# Nanobody variants against UDP-glucuronate decarboxylase

The target is UDP-glucuronate decarboxylase from Mesangiospermae.

Target sequence: MPTGVRSCYDEGKRTAETLTMDYHRGAGVEVRIARIFNTYGPRMCIDDGRVVSNFVAQALRKEPLTVYGDGKQTRSFQYVSDLVEGLMRLMEGEHVGPFNLGNPGEFTMLELAEVVQETIDPNAKIEFRPNTEDDPHKRKPDISRAKELLGWEPKVSLRKGLPQMVSDFRQRIFGDHKEGSSNNEASS

Starting nanobody, numbered sequentially along the chain: EVQLVESGGGVVQPGGSLRLSCAASGFTLSSHLIYWYRQAAGIERELIAAITRFGAPAYVDSVKGRFTISRDNSENTMYLQMNSLRAEDTGLYYCAREEFVDNGEGYESRAKSWGQGTLVTVSS

Predicted structure:
Amino acid sequence: MPTGVRSCYDEGKRTAETLTMDYHRGAGVEVRIARIFNTYGPRMCIDDGRVVSNFVAQALRKEPLTVYGDGKQTRSFQYVSDLVEGLMRLMEGEHVGPFNLGNPGEFTMLELAEVVQETIDPNAKIEFRPNTEDDPHKRKPDISRAKELLGWEPKVSLRKGLPQMVSDFRQRIFGDHKEGSSNNEASS
Amino acid sequence: EVQLVESGGGVVQPGGSLRLSCAASGFTLSSHLIYWYRQAAGIERELIAAITRFGAPAYVDSVKGRFTISRDNSENTMYLQMNSLRAEDTGLYYCAREEFVDNGEGYESRAKSWGQGTLVTVSS
């Protein structure tokens, strides 16, 4: 019988994060292990340095979208509800893991910027910036074990999930707080 | 049928200028993210510039300040104005259209439609 969960979850991590969940059964300990890839969605930290959060905040604030690199690098992004479903299937099943939970779809930073223009501000400007020391070779997640053994795969594409994150960020930036005033936005 | 046809390539001296065209048919150019790529001999195609469907241009560092992307929506044609050309600009220049395809597995896959390319040679 499970008697406790020991996990750490940090929505700010940019590469895969390992989440270990423990529970006790008699004298033994059972574990469930997930590798969590880039996740976006409502209630993320606005100024956490992640590219999706940065682009959404920049567009809402009428700042240029800063695109780093030479245009060859891609990143993968999963919507938070897909992550939650994957974690639930892992907890309910008998497999220890590790399982990769992520979305294999790949976007260049310019492609992400255009989705942000489409969703928030078609007049947003784009500025390339020099590469930083960030690893440009982000690997897309191999989710084959999660598909085969958990029956799990992502269900939410970027174009379907991003508006939900935008709605949340808009309220938090322009709400009742001075930074969050939304008097210049359409109703949301 | 989606088609992209590049033209305007040729031989030019270092420091010279050249204007490339990318004529689109089978789709409206301004409804898509459109790219310019180039390919030197023995090298993979590299992105050099793009224009979003909203008209925002972006350039990689190696061409920034020398190349200008523009678009004439009435002619369904994109242009690449290339100034201050260098020997390393020699290559086959392609325009490309990006589209995302829902593959039925809960995410989008990228696909590109390419033209056949136009050759630019910078030599003295």

Every structure and change in binding described here is predicted, and none is measured.

## Step 1: T52N, F100Y, Y107I

Does the nanobody with T52N, F100Y and Y107I retain, exceed or fall short of the starting design's binding?

Prediction: It falls far short.

In the starting binder, T52 hydrogen-bonds to target Q117, F100 rests against target F107 and E111, and Y107 against target P104 and G105. The variant cannot be placed reliably, and no single mutation can take the blame.

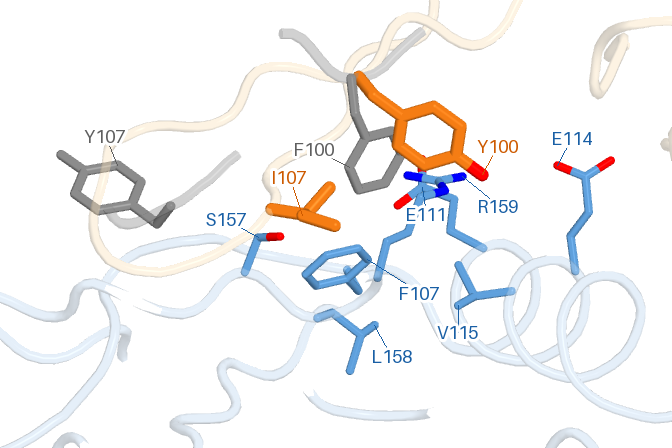
Y107I and F100Y overlaid on the earlier pose, with old side chains gray, new ones orange and target residues, including F107, E111 and R159, blue. Only one of the repeated predictions is pictured each time, with dashes for its possible hydrogen bonds; the discussion ignores those that don't recur across predictions.

## Step 2: R53H, A58I, Y59V

Should we expect R53H, A58I and Y59V to keep, gain or lose binding?

Prediction: Likely to lose a great deal.

In CDR2, R53 forms a salt bridge with target E118, while A58 contacts target F128 and Y59 grazes it. Histidine, shorter and mostly neutral, probably cannot keep that bridge, though the variant has no dependable placement to check.

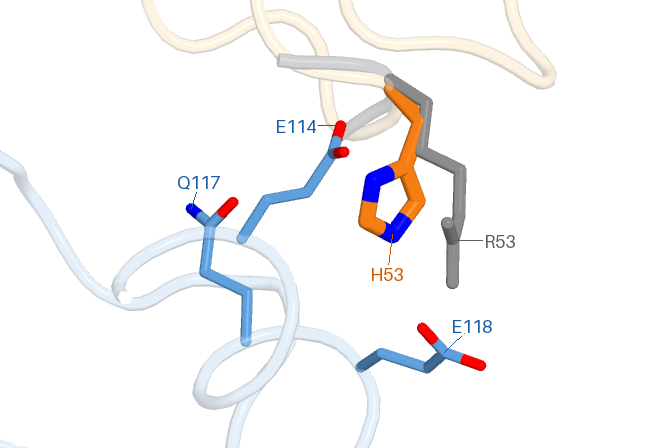
R53H laid onto the earlier pose beside target E114, Q117 and E118.

## Step 3: P57Y, A58L, G106Q

Do P57Y, A58L and G106Q weaken or strengthen binding?

Prediction: They weaken it sharply.

Binder P57 only brushes target I126, and G106 has no stable partner. A58 already meets target F128, so leucine may crowd that ring, but the variant's binding mode is unresolved.

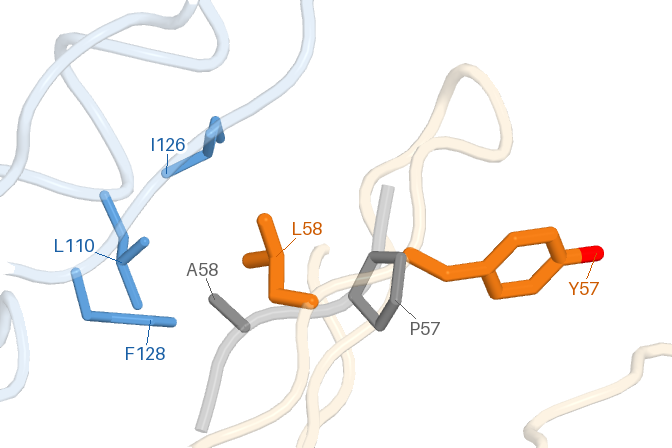
A58L and P57Y with target L110, I126 and F128.

## Step 4: L33H

Does L33H match, exceed or fall short of the best design so far?

Prediction: Its binding falls far short.

L33 in CDR1 lies against L110, E111 and E114 on a target helix. With histidine, no convincing complex forms. This lone mutation suggests that a polar ring is a poor substitute for leucine against target L110 and the glutamates' carbon stems.

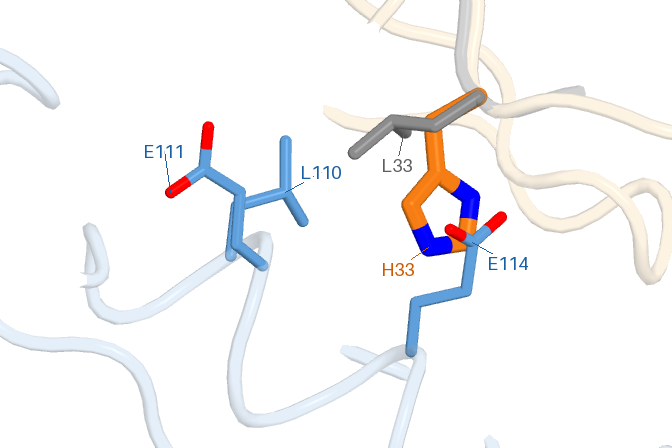
L33H superimposed on the earlier pose near target L110, E111 and E114.

## Step 5: L33I, F100E, R110N

Would you expect L33I, F100E and R110N to keep, gain or lose binding?

Prediction: A large loss is likely.

Binder R110 forms a salt bridge with target E111 and a hydrogen bond to the backbone of target E106. Asparagine lacks its charge and reach, isoleucine changes the shape at 33, and glutamate removes the ring at 100. Without a trustworthy pose, these effects remain tangled.

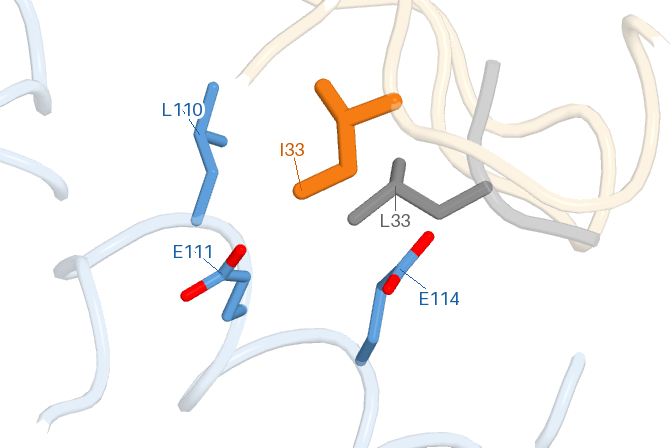
L33I beside target L110, E111 and E114.

## Step 6: R53Y

Does R53Y weaken or strengthen binding?

Prediction: It weakens it greatly.

Binder R53 makes a backbone hydrogen bond with target E114 and pairs with E118, despite the nearby positive charge of target R159. The tyrosine variant finds no clear position, suggesting that this acidic stretch prefers a flexible cation to a neutral ring.

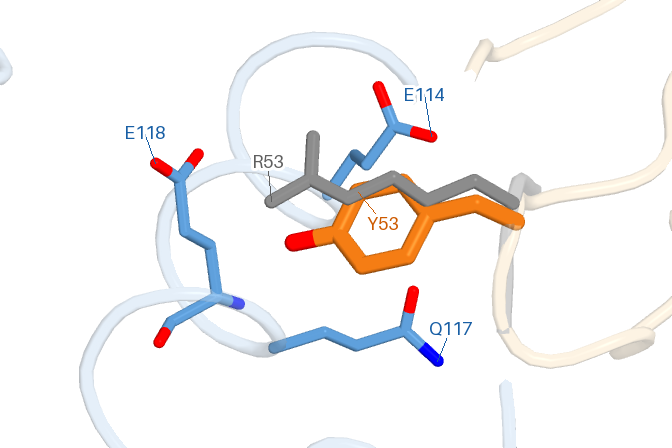
R53Y overlaid on the earlier pose with target E114, Q117 and E118.

## Step 7: Y59F

Does Y59F retain, exceed or fall short of the binding of the best design so far?

Prediction: It roughly retains it.

Either ring only skims target F128, so the hydroxyl seems dispensable. Among the shifts elsewhere, binder A50 gains contact with target L110 and binder A56 loses target I126. The starting design remains the best design so far.

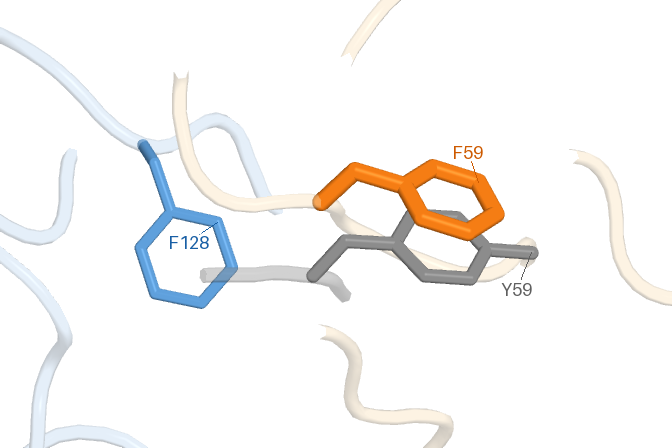
Y59F next to target F128.

## Step 8: F100E

Is F100E expected to keep, gain or lose binding?

Prediction: Likely to gain.

This CDR3 position gives up its packing against target F107 and E111 and puts a negative charge near E111. Both look unfavorable, so the contacts do not explain the gain. F100E is carried forward.

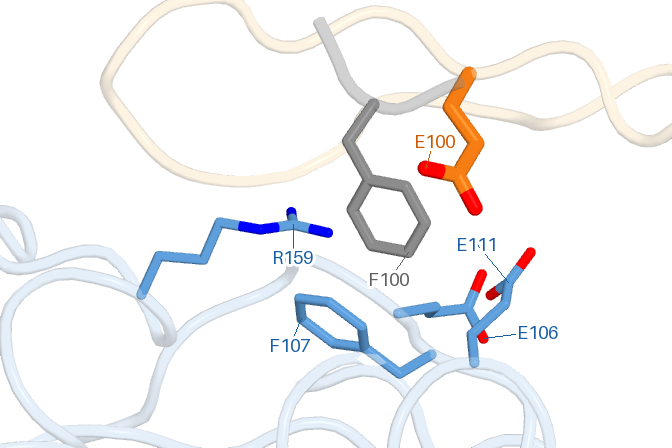
F100E among target E106, F107, E111 and R159.

## Step 9: Y107P

Does Y107P weaken or strengthen binding?

Prediction: Neither; it is about steady.

In the best design so far, Y107 leans on target F107 and hydrogen-bonds to target R159. Proline meets target E106 instead, while framework L47 picks up target D70. The exchanges may balance out, and the binder keeps tyrosine.

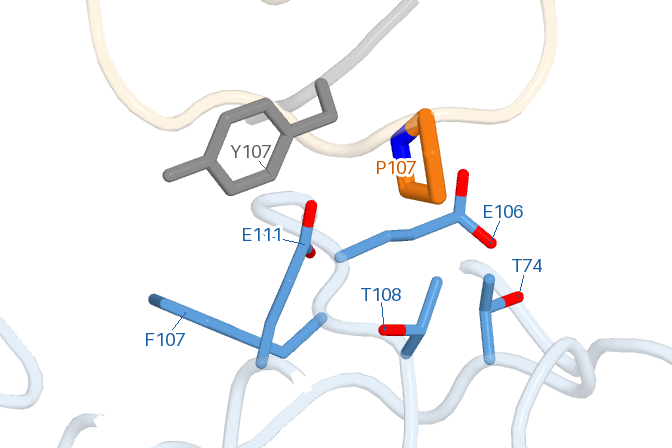
Y107P near target E106, F107 and T108, with the old binder laid onto the new pose.

## Step 10: P57I

Does P57I match, exceed or fall short of the best design so far?

Prediction: Its binding falls short.

Both side chains make only glancing contact with target I126, which leaves the loss unexplained. Proline restricts the backbone, so it may help hold CDR2 in shape. P57 stays.

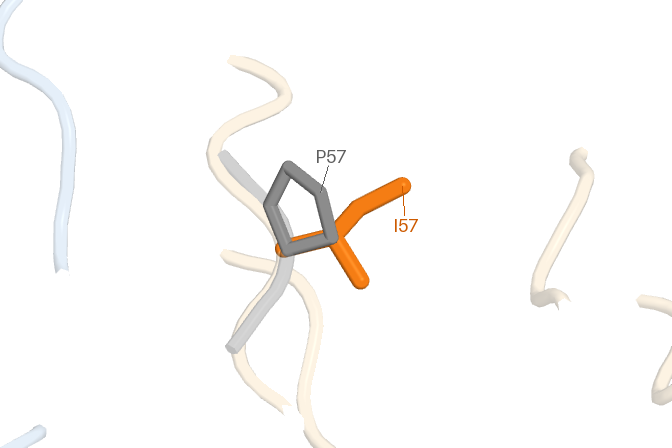
P57I, with no target residue close enough to draw.

## Step 11: E98G, R110N, K112Y

Should E98G, R110N and K112Y together keep, gain or lose binding?

Prediction: Likely to gain.

G98 removes a negative charge near target E111. N110 gives up arginine's bonds to target E106 and E111 and merely brushes target K72. Y112 hydrogen-bonds to the backbone of target G71, where lysine had no lasting contact. Less repulsion and the new bond may outweigh the losses, but no mutation is isolated. All three are carried forward.

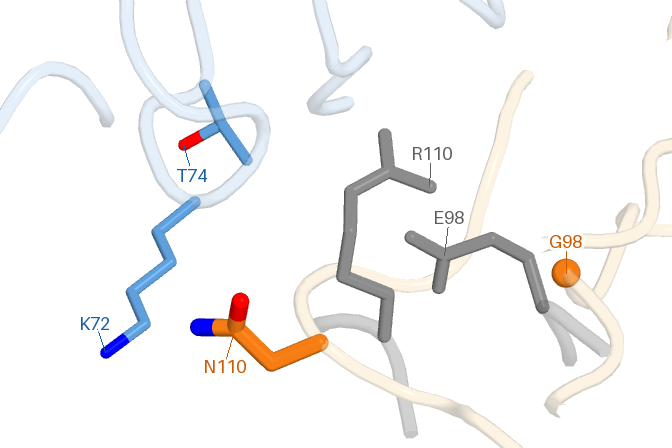
R110N and E98G with target K72 and T74, the old binder overlaid on the new pose.

## Step 12: L33K, F54K, Y59M

Do L33K, F54K and Y59M weaken or strengthen binding?

Prediction: They weaken it severely.

Binder L33 sits against target L110 and E111, F54 covers target E114, Q117, E118 and P122, and Y59 is marginal. The variant has no credible placement. Lysines might seem suited to so many glutamates, but positions 33 and 54 may depend more on nonpolar packing.

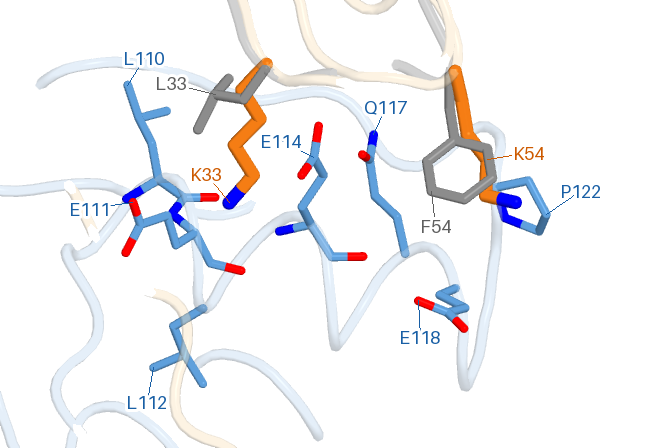
L33K and F54K on the earlier pose, near target L110, E111, E114, E118 and P122.

## Step 13: Y35H, T52V, Y107W

With Y35H, T52V and Y107W, does binding match, exceed or fall short of the best design so far?

Prediction: It falls far short.

Beforehand, binder Y35 contacts target L110, and binder Y107 contacts target F107 and E111. Valine resembles T52 in shape but has no hydroxyl to offer target Q117. That or the altered rings could matter; the new complex is too uncertain to tell.

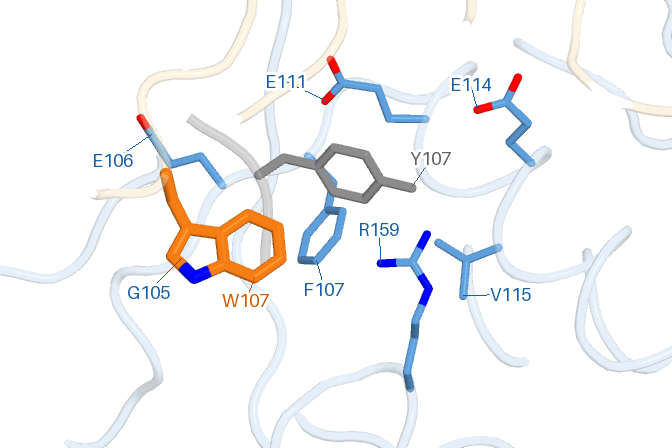
Y107W laid onto the earlier pose by target F107, E111 and R159.

## Step 14: R53W, A58S, N110Y

Would you expect R53W, A58S and N110Y to keep, gain or lose binding?

Prediction: Likely to lose heavily.

Tryptophan cannot form R53's salt bridge with target E118, and serine adds polarity where A58 meets target I126 and F128. Tyrosine adds bulk where N110 grazes target K72. Any of these could contribute, and no reliable pose emerges.

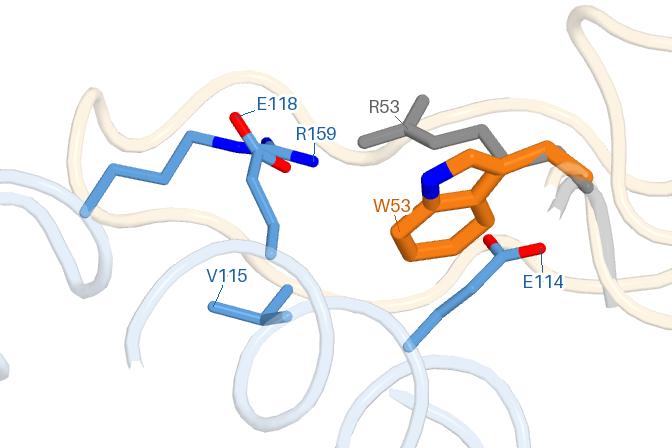
R53W superimposed on the earlier pose with target E114, E118 and R159.

## Step 15: Y35L, T52Y, P57W

Do Y35L, T52Y and P57W weaken or strengthen binding?

Prediction: They weaken it greatly.

The binder's small T52 fits against target E114 and Q117, where tyrosine may lack room. The variant also loses the ring beside target L110 and the proline near target I126. Its own contacts cannot be established.

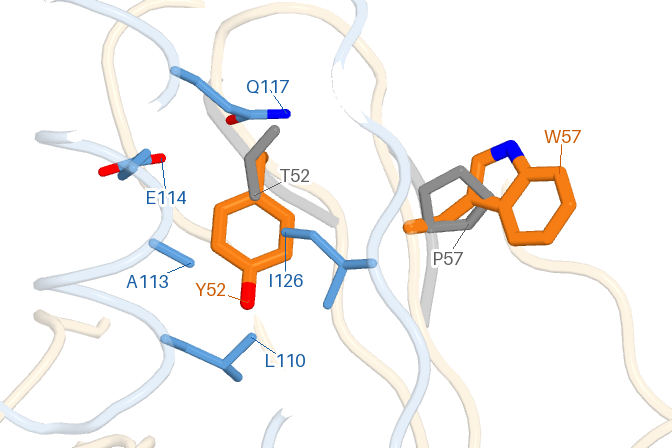
T52Y and P57W on the earlier pose near target E114, Q117 and I126.

## Step 16: Y35F, R53G, Y112R

Do Y35F, R53G and Y112R retain, exceed or fall short of the binding of the best design so far?

Prediction: They fall far short.

Phenylalanine keeps a ring for target L110, but glycine removes the bridge to target E118, and arginine may not preserve Y112's bond to target G71. No firm pose results. Losing R53 is a plausible cause given step 6, though it is not isolated here.

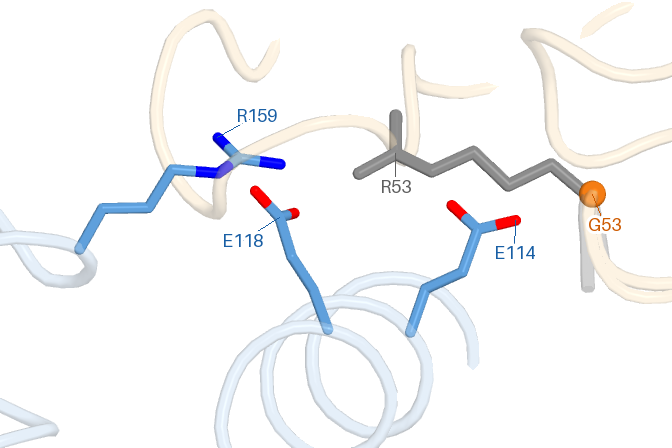
R53G overlaid on the earlier pose beside target E114, E118 and R159.

## Step 17: G98E

Is G98E expected to keep, gain or lose binding?

Prediction: A large loss is likely.

Binder G98 has no consistent contact, and restoring glutamate leaves the complex ill defined. Earlier, E98 sat near target E111 while binder R110 paired with that same residue. With neutral N110, the repulsion may go uncompensated. The step 11 variant remains the best design so far.

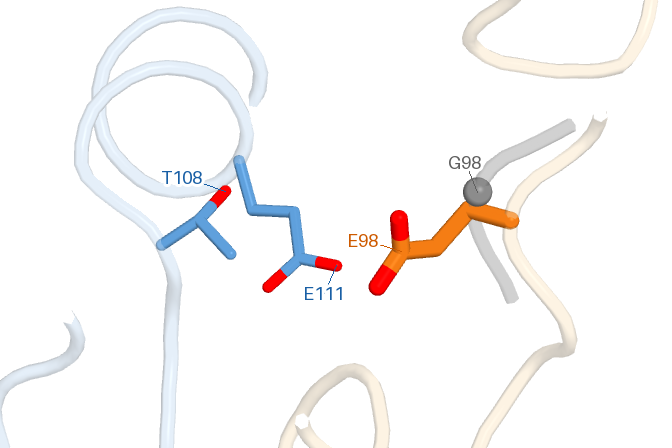
G98E with target T108 and E111.

## Step 18: G98E, E105L, N110R

Do G98E, E105L and N110R weaken or strengthen binding?

Prediction: They strengthen it.

Where binder E105 only skimmed target S157, leucine nestles against target P154, K155, V156 and S157 and makes a backbone hydrogen bond with N103. R110 regains its bond to the target E106 backbone and its salt bridge with E111, perhaps making E98 tolerable nearby. Framework Y37 also gains a hydrogen bond to target K72. The gain belongs to the three mutations together, and all are kept.

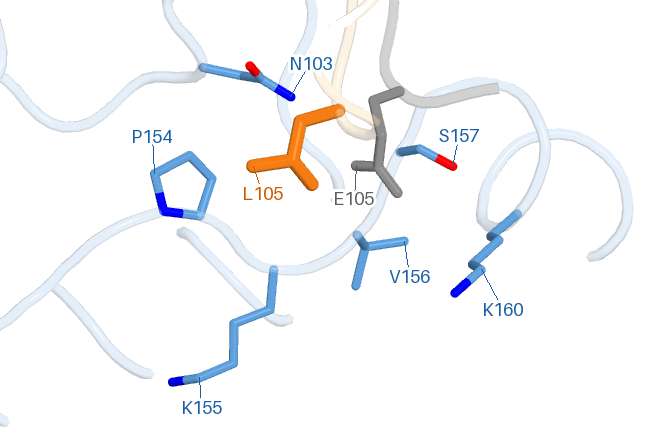
E105L with target N103, P154, K155, V156 and S157.

## The resulting design

The step 18 variant is the best overall. It differs from the start by F100E, E105L and K112Y, is predicted to bind far better, and has a confidently modelled interface.

Final sequence: EVQLVESGGGVVQPGGSLRLSCAASGFTLSSHLIYWYRQAAGIERELIAAITRFGAPAYVDSVKGRFTISRDNSENTMYLQMNSLRAEDTGLYYCAREEEVDNGLGYESRAYSWGQGTLVTVSS

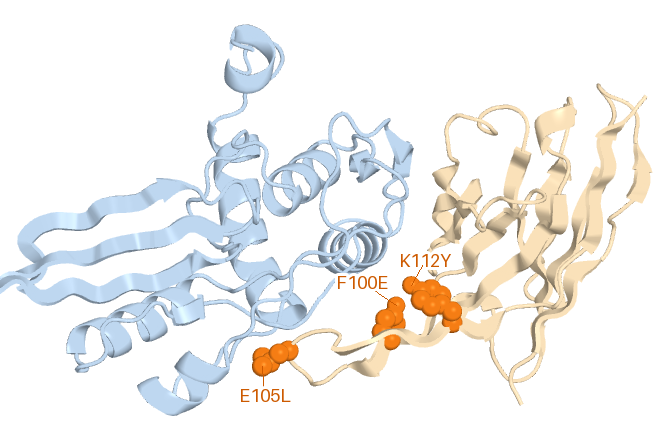
The whole final complex, with the target pale blue, the binder pale orange and side chains that differ from the start as orange spheres.

## What does this target want from a binder?

Along the target helix from L110 to E118, the predictions favor a binder with nonpolar L33, small hydrogen-bonding T52, positive R53, and aromatic Y35 and F54. Single mutations support L33 and R53, whose salt bridge shifts to target E114 in the final design. The case for the others, and for small A58 against target I126 and F128, rests on contacts and grouped mutations. Proline is favored at 57, while 59 accepts phenylalanine and 107 accepts proline in the designs tested.

In CDR3, the favored combination places leucine at 105 against the target's P154–S157 loop, arginine at 110 by target E111, and tyrosine at 112 by target K72. Glutamate outranks phenylalanine at 100, for reasons the contacts do not reveal.

The predictions argue against a polar residue at 33, removing the charge at 53 or replacing P57, and more tentatively against added bulk at 52 or 58. They also disfavor glutamate at 98 without a compensating partner, most plausibly R110.